Mutating a helical minibinder against a Streptomyces SMI1/KNR4 family protein

The starting design was a 66-residue minibinder that laid two helices across its target, an SMI1/KNR4 family protein from Streptomyces. All structures and binding outcomes here were computed, and none was measured in an assay.

Target sequence: MVATLPEITALLGEPRFNWSDPAPWIELERELGIEFPADFREIVDAYGSIEVNGQLYLTHPAGHLLHSLGENIRGDLELWRDEDMAEFLPSRAGANPGEVIPVASATTGEAVFLRVPDEPSSPWRVVVQEFDSPAWTLYEMTFSDWLLAYLSGRDVTLCSRNFAPDRPFYEFLP

Starting binder sequence: MSLEEKIKRIDEKLLKRFLKDLKIAIEEYSPREAIKYVIRYINKSYRLFSMLVIKDEEEKEEEEEE

The binder's first helix ran from the target's acidic D82 and D84, past L79, to the loop spanning H64 to H67. Its second helix ran back from that loop toward the target's L79, W80, F88 and F131. This design was the first reference, and each trial was made from, and compared with, the reference of the moment. Mutated positions always belong to the binder.

Trial 1 changed I to Q at position 24 and L to A at position 48. I24, in the first helix, lay against the target's L65 and L66, and L48, in the second, against L79 and W80. Predicted affinity fell. Q24 kept only L66, and A48 touched only M85. Both mutations gave up nonpolar contact, so either could have been responsible.

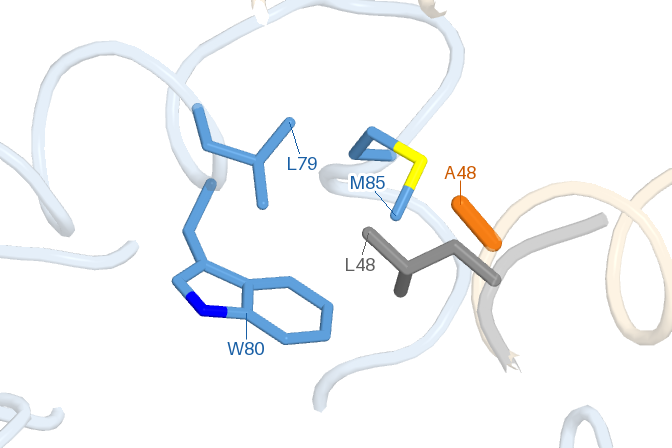
L to A at position 48 near the target's L79, W80 and M85, with the old side chain gray, the new one orange and target residues blue. These views use one predicted model apiece and draw its polar contacts as dashes; the text follows the consensus of the predictions, so the two can differ.

Trial 2 changed R to K at position 9, where the first helix formed salt bridges with the target's D82 and D84. The design was predicted to bind more tightly and became the reference. K9 kept both bridges and also rested against D84. The slimmer lysine may have fitted this acidic loop better while supplying the same charge.

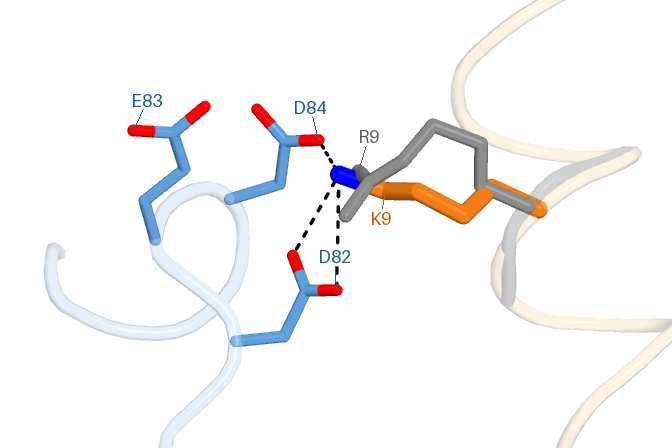
R to K at position 9, with the target's D82, E83 and D84.

Trial 3 changed L to Y at position 48, the leucine facing the target's L79 and W80. The predicted effect was negative. Y48 touched W80 and M85 but not L79, and the binder's I10 also lost L79, although new contacts formed elsewhere. The larger ring probably shifted the surrounding packing.

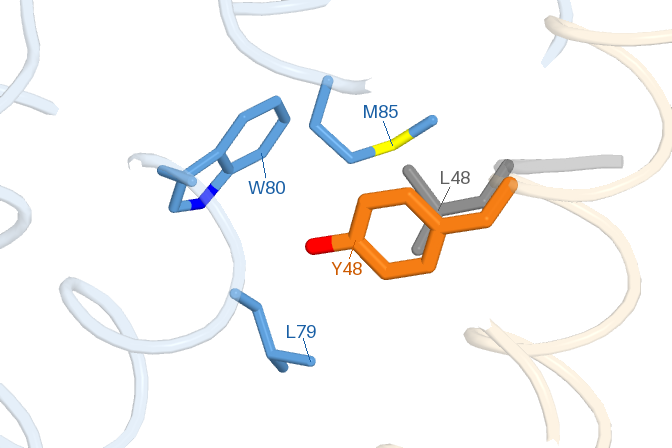
L to Y at position 48, with the target's L79, W80 and M85.

Trial 4 changed K to M at position 13 and E to K at position 61. K13 formed a salt bridge with the target's D82, while E61, late in the second helix, had no lasting contact. Predicted affinity rose, and both mutations were carried forward. M13 lay along E78, L79 and D82, and the binder's K44 gained a bridge to D76. Methionine plausibly covered L79 better than lysine had. K61 made no regular contact, but its charge may have helped against an acidic target.

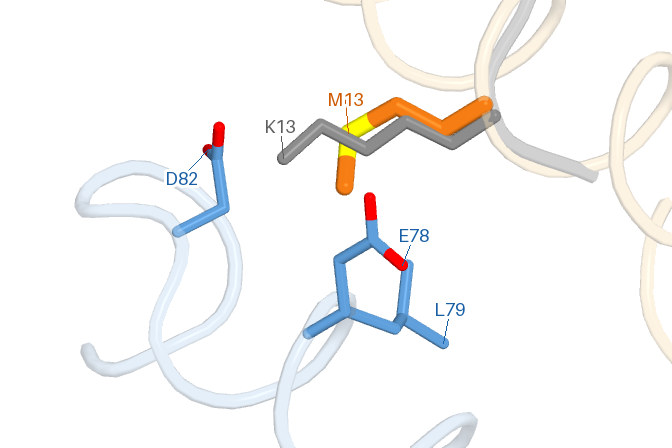
K to M at position 13, with the target's E78, L79 and D82.

Trial 5 changed Y to Q at position 29 and L to M at position 48. Y29, in the first helix, touched the target's H64 to H67 and P174 and hydrogen-bonded to the backbone of H64 and L66. L48 now met L79, W80 and M85. The pair was expected to reduce affinity. M48 kept the leucine's partners, whereas Q29 retained only P174, making the lost tyrosine the likelier cause.

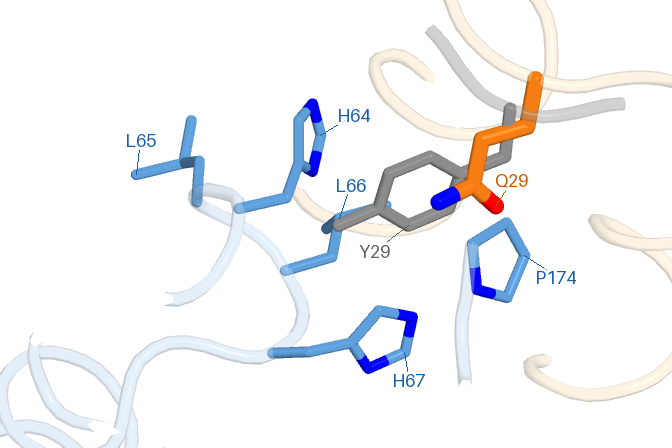
Y to Q at position 29, with the target's H64, L65, L66, H67 and P174.

Trial 6 changed Y to Q at position 37 and L to A at position 48. Y37, in the second helix, leaned on the target's L66 and hydrogen-bonded to H67, while L48 touched L79, W80 and M85. Predicted affinity stayed about level, so the reference stood. Q37 kept L66, the binder's E33 took over the bond to H67, and A48 reached only M85. Both mutations may have been mild, or their effects may have cancelled.

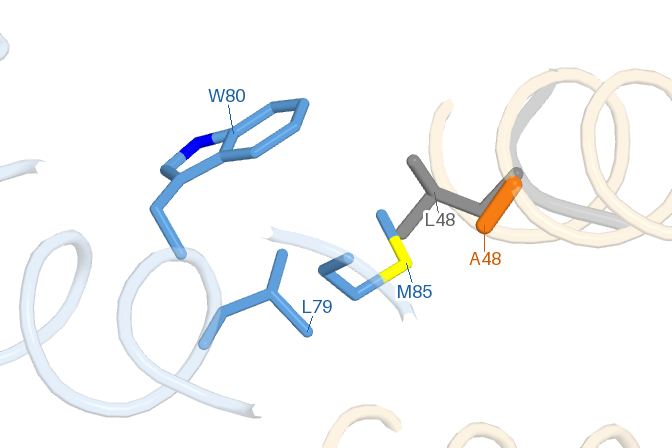
L to A at position 48, with the target's L79, W80 and M85.

Trial 7 changed M to N at position 13 and K to Y at position 36. M13 contacted the target's E78, L79 and D82, and K36, in the second helix, only grazed E51, Y57 and E171. The design was predicted to bind far more weakly. It could not be placed reliably on the target, leaving no contacts to interpret. Asparagine is short, polar and poor in helices, and tyrosine removed a positive charge near acidic residues, so either might have contributed.

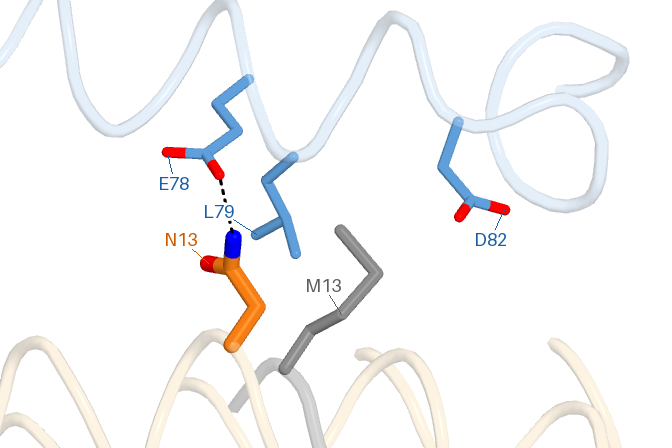
M to N at position 13, with the target's E78, L79 and D82.

Trial 8 changed Y to Q at position 37 and E to K at position 65. Y37 touched the target's L66 and H67, while E65, near the binder's end, had no stable partner. The pair was expected to enhance affinity and entered the reference. Q37 kept L66, E33 again bonded to H67, and Y29 moved a backbone hydrogen bond from L66 to P174. K65 stayed clear of the target. The comparison with trial 6 suggested that A48 had masked a benefit of Q37, that the added positive charge helped, or both.

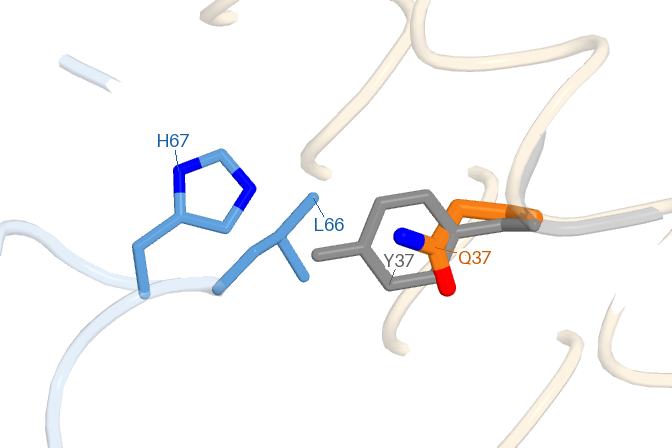
Y to Q at position 37, with the target's L66 and H67.

Trial 9 changed S to A at position 45 and L to Y at position 48. S45, in the second helix, had no regular target contact, while L48 sat against L79, W80 and M85. These mutations were predicted to be harmful. A45 found no partner and Y48 kept the leucine's, but the binder's K36 and K44 lost their bridges to E171 and D76. The ring may again have displaced its neighbours.

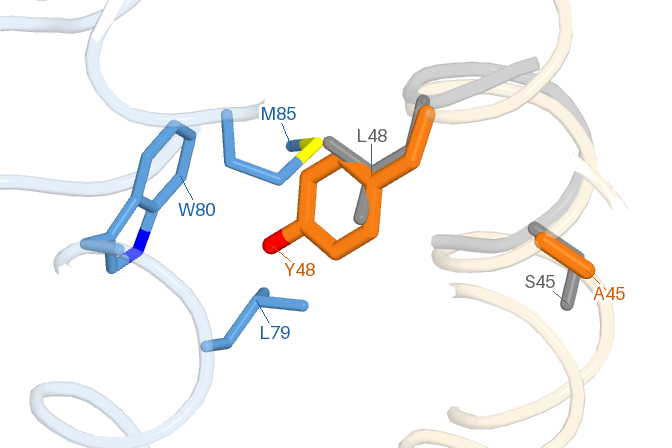
L to Y at position 48 and S to A at position 45, with the target's L79, W80 and M85.

Trial 10 changed L to Y at position 48, facing the same target residues, and S to G at position 50, a second-helix site without lasting contact. The predicted effect was neutral, and neither was kept. Y48 retained L79, W80 and M85, G50 made no contact, and the binder's K44 again lost D76. Glycine may have made room for the ring, though the contacts did not show this.

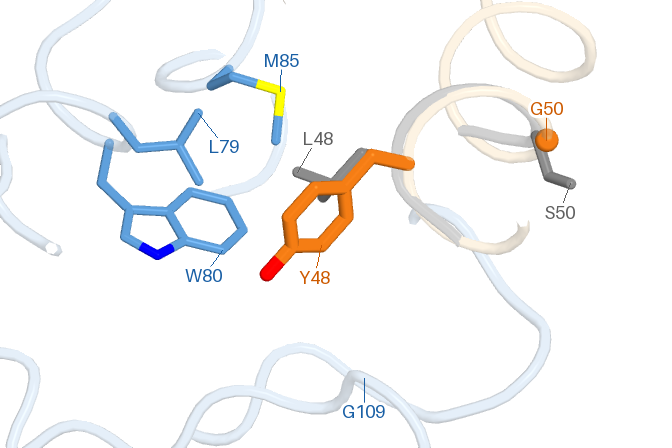
L to Y at position 48 and S to G at position 50, with the target's L79, W80, M85 and G109.

Trial 11 changed S to N at position 2, in the binder's opening loop, away from the target. This was predicted to be harmless but was not adopted. N2 also stayed off the interface, which probably explained the indifference.

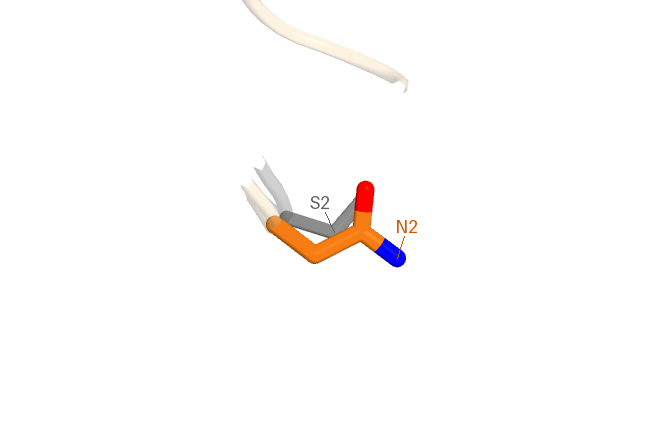
S to N at position 2, with no target residue close enough to be drawn.

Trial 12 changed K to R at position 9 and M to K at position 13, restoring the starting residues. K9 bridged to the target's D82 and D84, and M13 touched L79 and D82. Predicted affinity dropped. R9 kept both bridges, but K13 touched only D82, and the binder's M51 and I54 lost P134. This agreed with trials 2 and 4 without isolating the value of methionine.

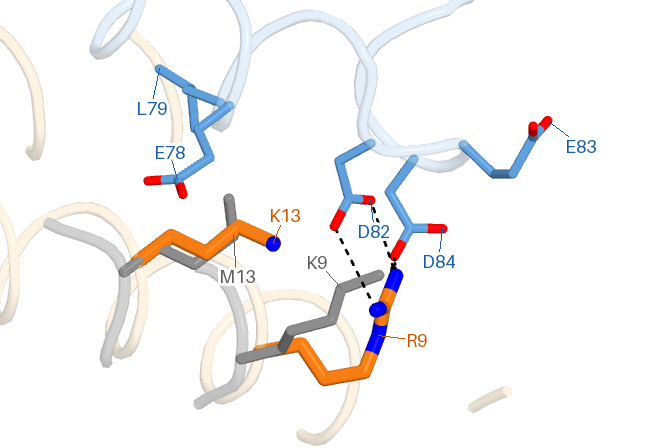
M to K at position 13 and K to R at position 9, with the target's E78, L79, D82, E83 and D84.

Trial 13 changed R to V at position 32, where the second helix formed a salt bridge with the target's E171. Predicted affinity hardly moved, and R32 stayed. V32 had no regular contact, so the bridge seemed dispensable, perhaps because the binder's K36 also paired with E171.

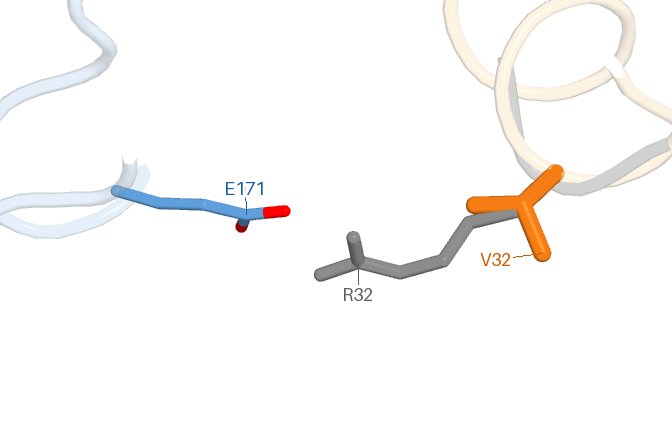
R to V at position 32, with the target's E171.

Trial 14 changed L to K at position 48 and I to L at position 54. L48 met the target's L79, W80 and M85, and I54, further along the helix, met P134. The design was predicted to bind more weakly. K48 reached the same residues but brought a charge into nonpolar surroundings, while L54 lost P134. Either could have been costly.

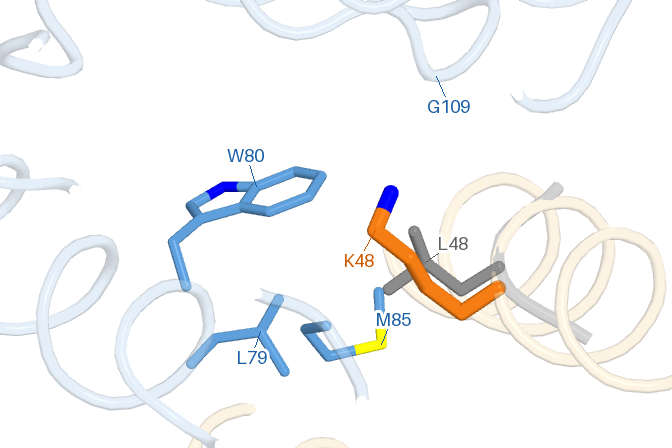
L to K at position 48, with the target's L79, W80, M85 and G109.

Trial 15 changed K to R at position 36, which now bridged to the target's E51 and E171. The predicted effect was negligible, and K36 remained. R36 kept both bridges and added contact with Y57, suggesting that either positive side chain suited the site.

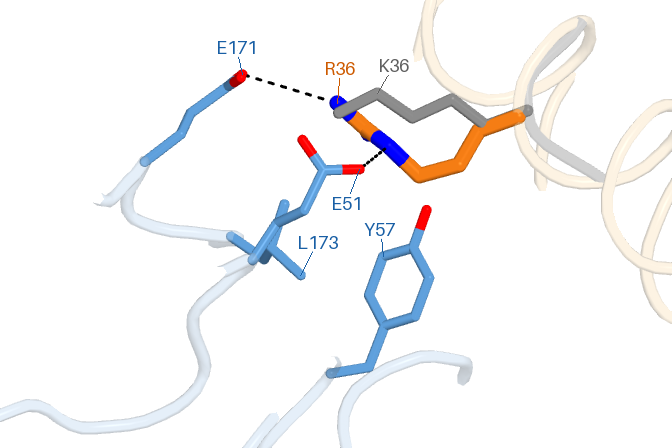
K to R at position 36, with the target's E51, Y57, E171 and L173.

Trial 16 changed D to Q at position 21 and K to R at position 55. D21, in the first helix, touched the target's L66, and K55, in the second, touched F88. Predicted affinity was about the same, and the reference held. Both contacts survived, and R55 added a salt bridge to E87. Such bridges often yield little when exposed to water, which may have applied here.

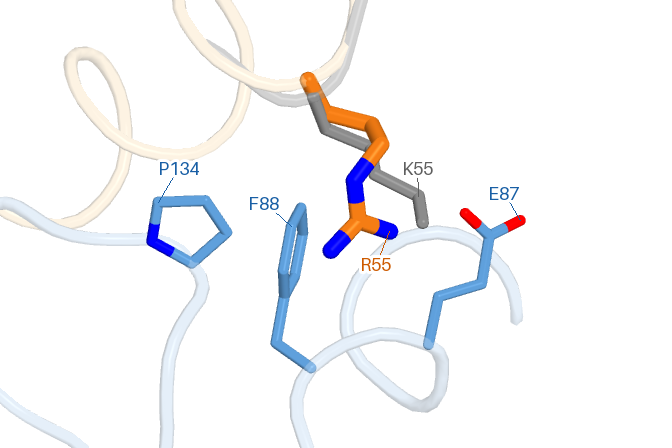
K to R at position 55, with the target's E87, F88 and P134.

Trial 17 changed I to M at position 24 and E to K at position 58. I24 rested on the target's L65 and L66, while E58, in the second helix, only brushed P134. The predicted effect was negative. M24 kept both leucines, K58 had no lasting contact, and the binder's Y29 lost its bond to P174. The contacts gave no clear explanation, but extra positive charge was evidently no guarantee of a predicted gain.

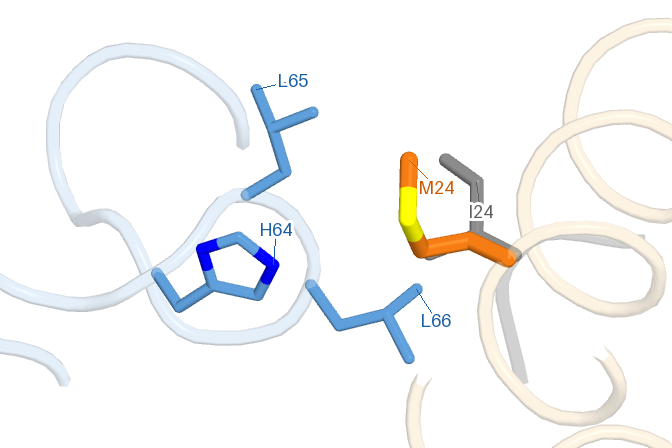
I to M at position 24, with the target's H64, L65 and L66.

Trial 18 changed R to K at position 17 and E to M at position 28, both in the first helix. R17 lay on the target's G75 and bridged to D76, and E28 touched L65. The pair was expected to reduce affinity. M28 kept L65, but K17 lost both partners. The shorter reach of lysine was a plausible cause, though it was not tested alone.

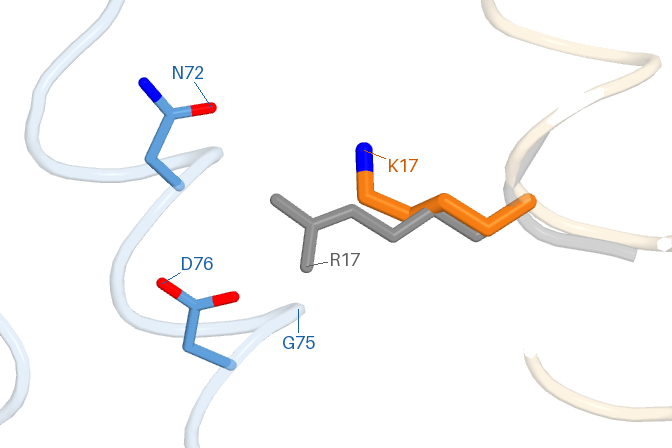
R to K at position 17, with the target's N72, G75 and D76.

The best design overall came from trial 8 and carried K9, M13, Q37, K61 and K65. It was predicted to bind far more tightly than the starting design, with a confidently modelled interface.

Final binder sequence: MSLEEKIKKIDEMLLKRFLKDLKIAIEEYSPREAIKQVIRYINKSYRLFSMLVIKDEEEKKEEEKE

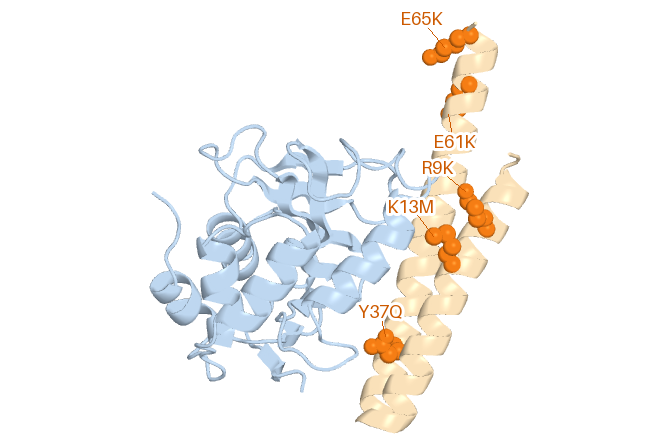
The whole final complex, with the target pale blue, the binder pale orange and the side chains that differ from the start as orange spheres.

The predictions favored a binder that covered the target's nonpolar patch of L79, W80, M85 and F88, using M13, L14, L48, M51 and L52. No replacement of L48 gave a predicted gain, although alanine and tyrosine were each tolerated in one pairing. At the loop from H64 to H67, they favored keeping I24 and the aromatic, hydrogen-bonding Y29, with room for a smaller polar residue at position 37. The binder's N43, Y46 and R47 also carried the interface, around the target's T107 and F131, but were never varied.

Opposite the acidic residues, the predictions favored positive side chains: lysine at position 9 for D82 and D84, probably arginine at position 17 for D76, and either at position 36 for E51 and E171. The bridge from position 32 appeared optional, and lysines at positions 61 and 65 came with predicted gains but were never tested alone. The choices to avoid, mostly inferred from paired mutations, were a polar or charged residue at position 13, a charge or a bulky ring at position 48, and the loss of I24, Y29 or R17.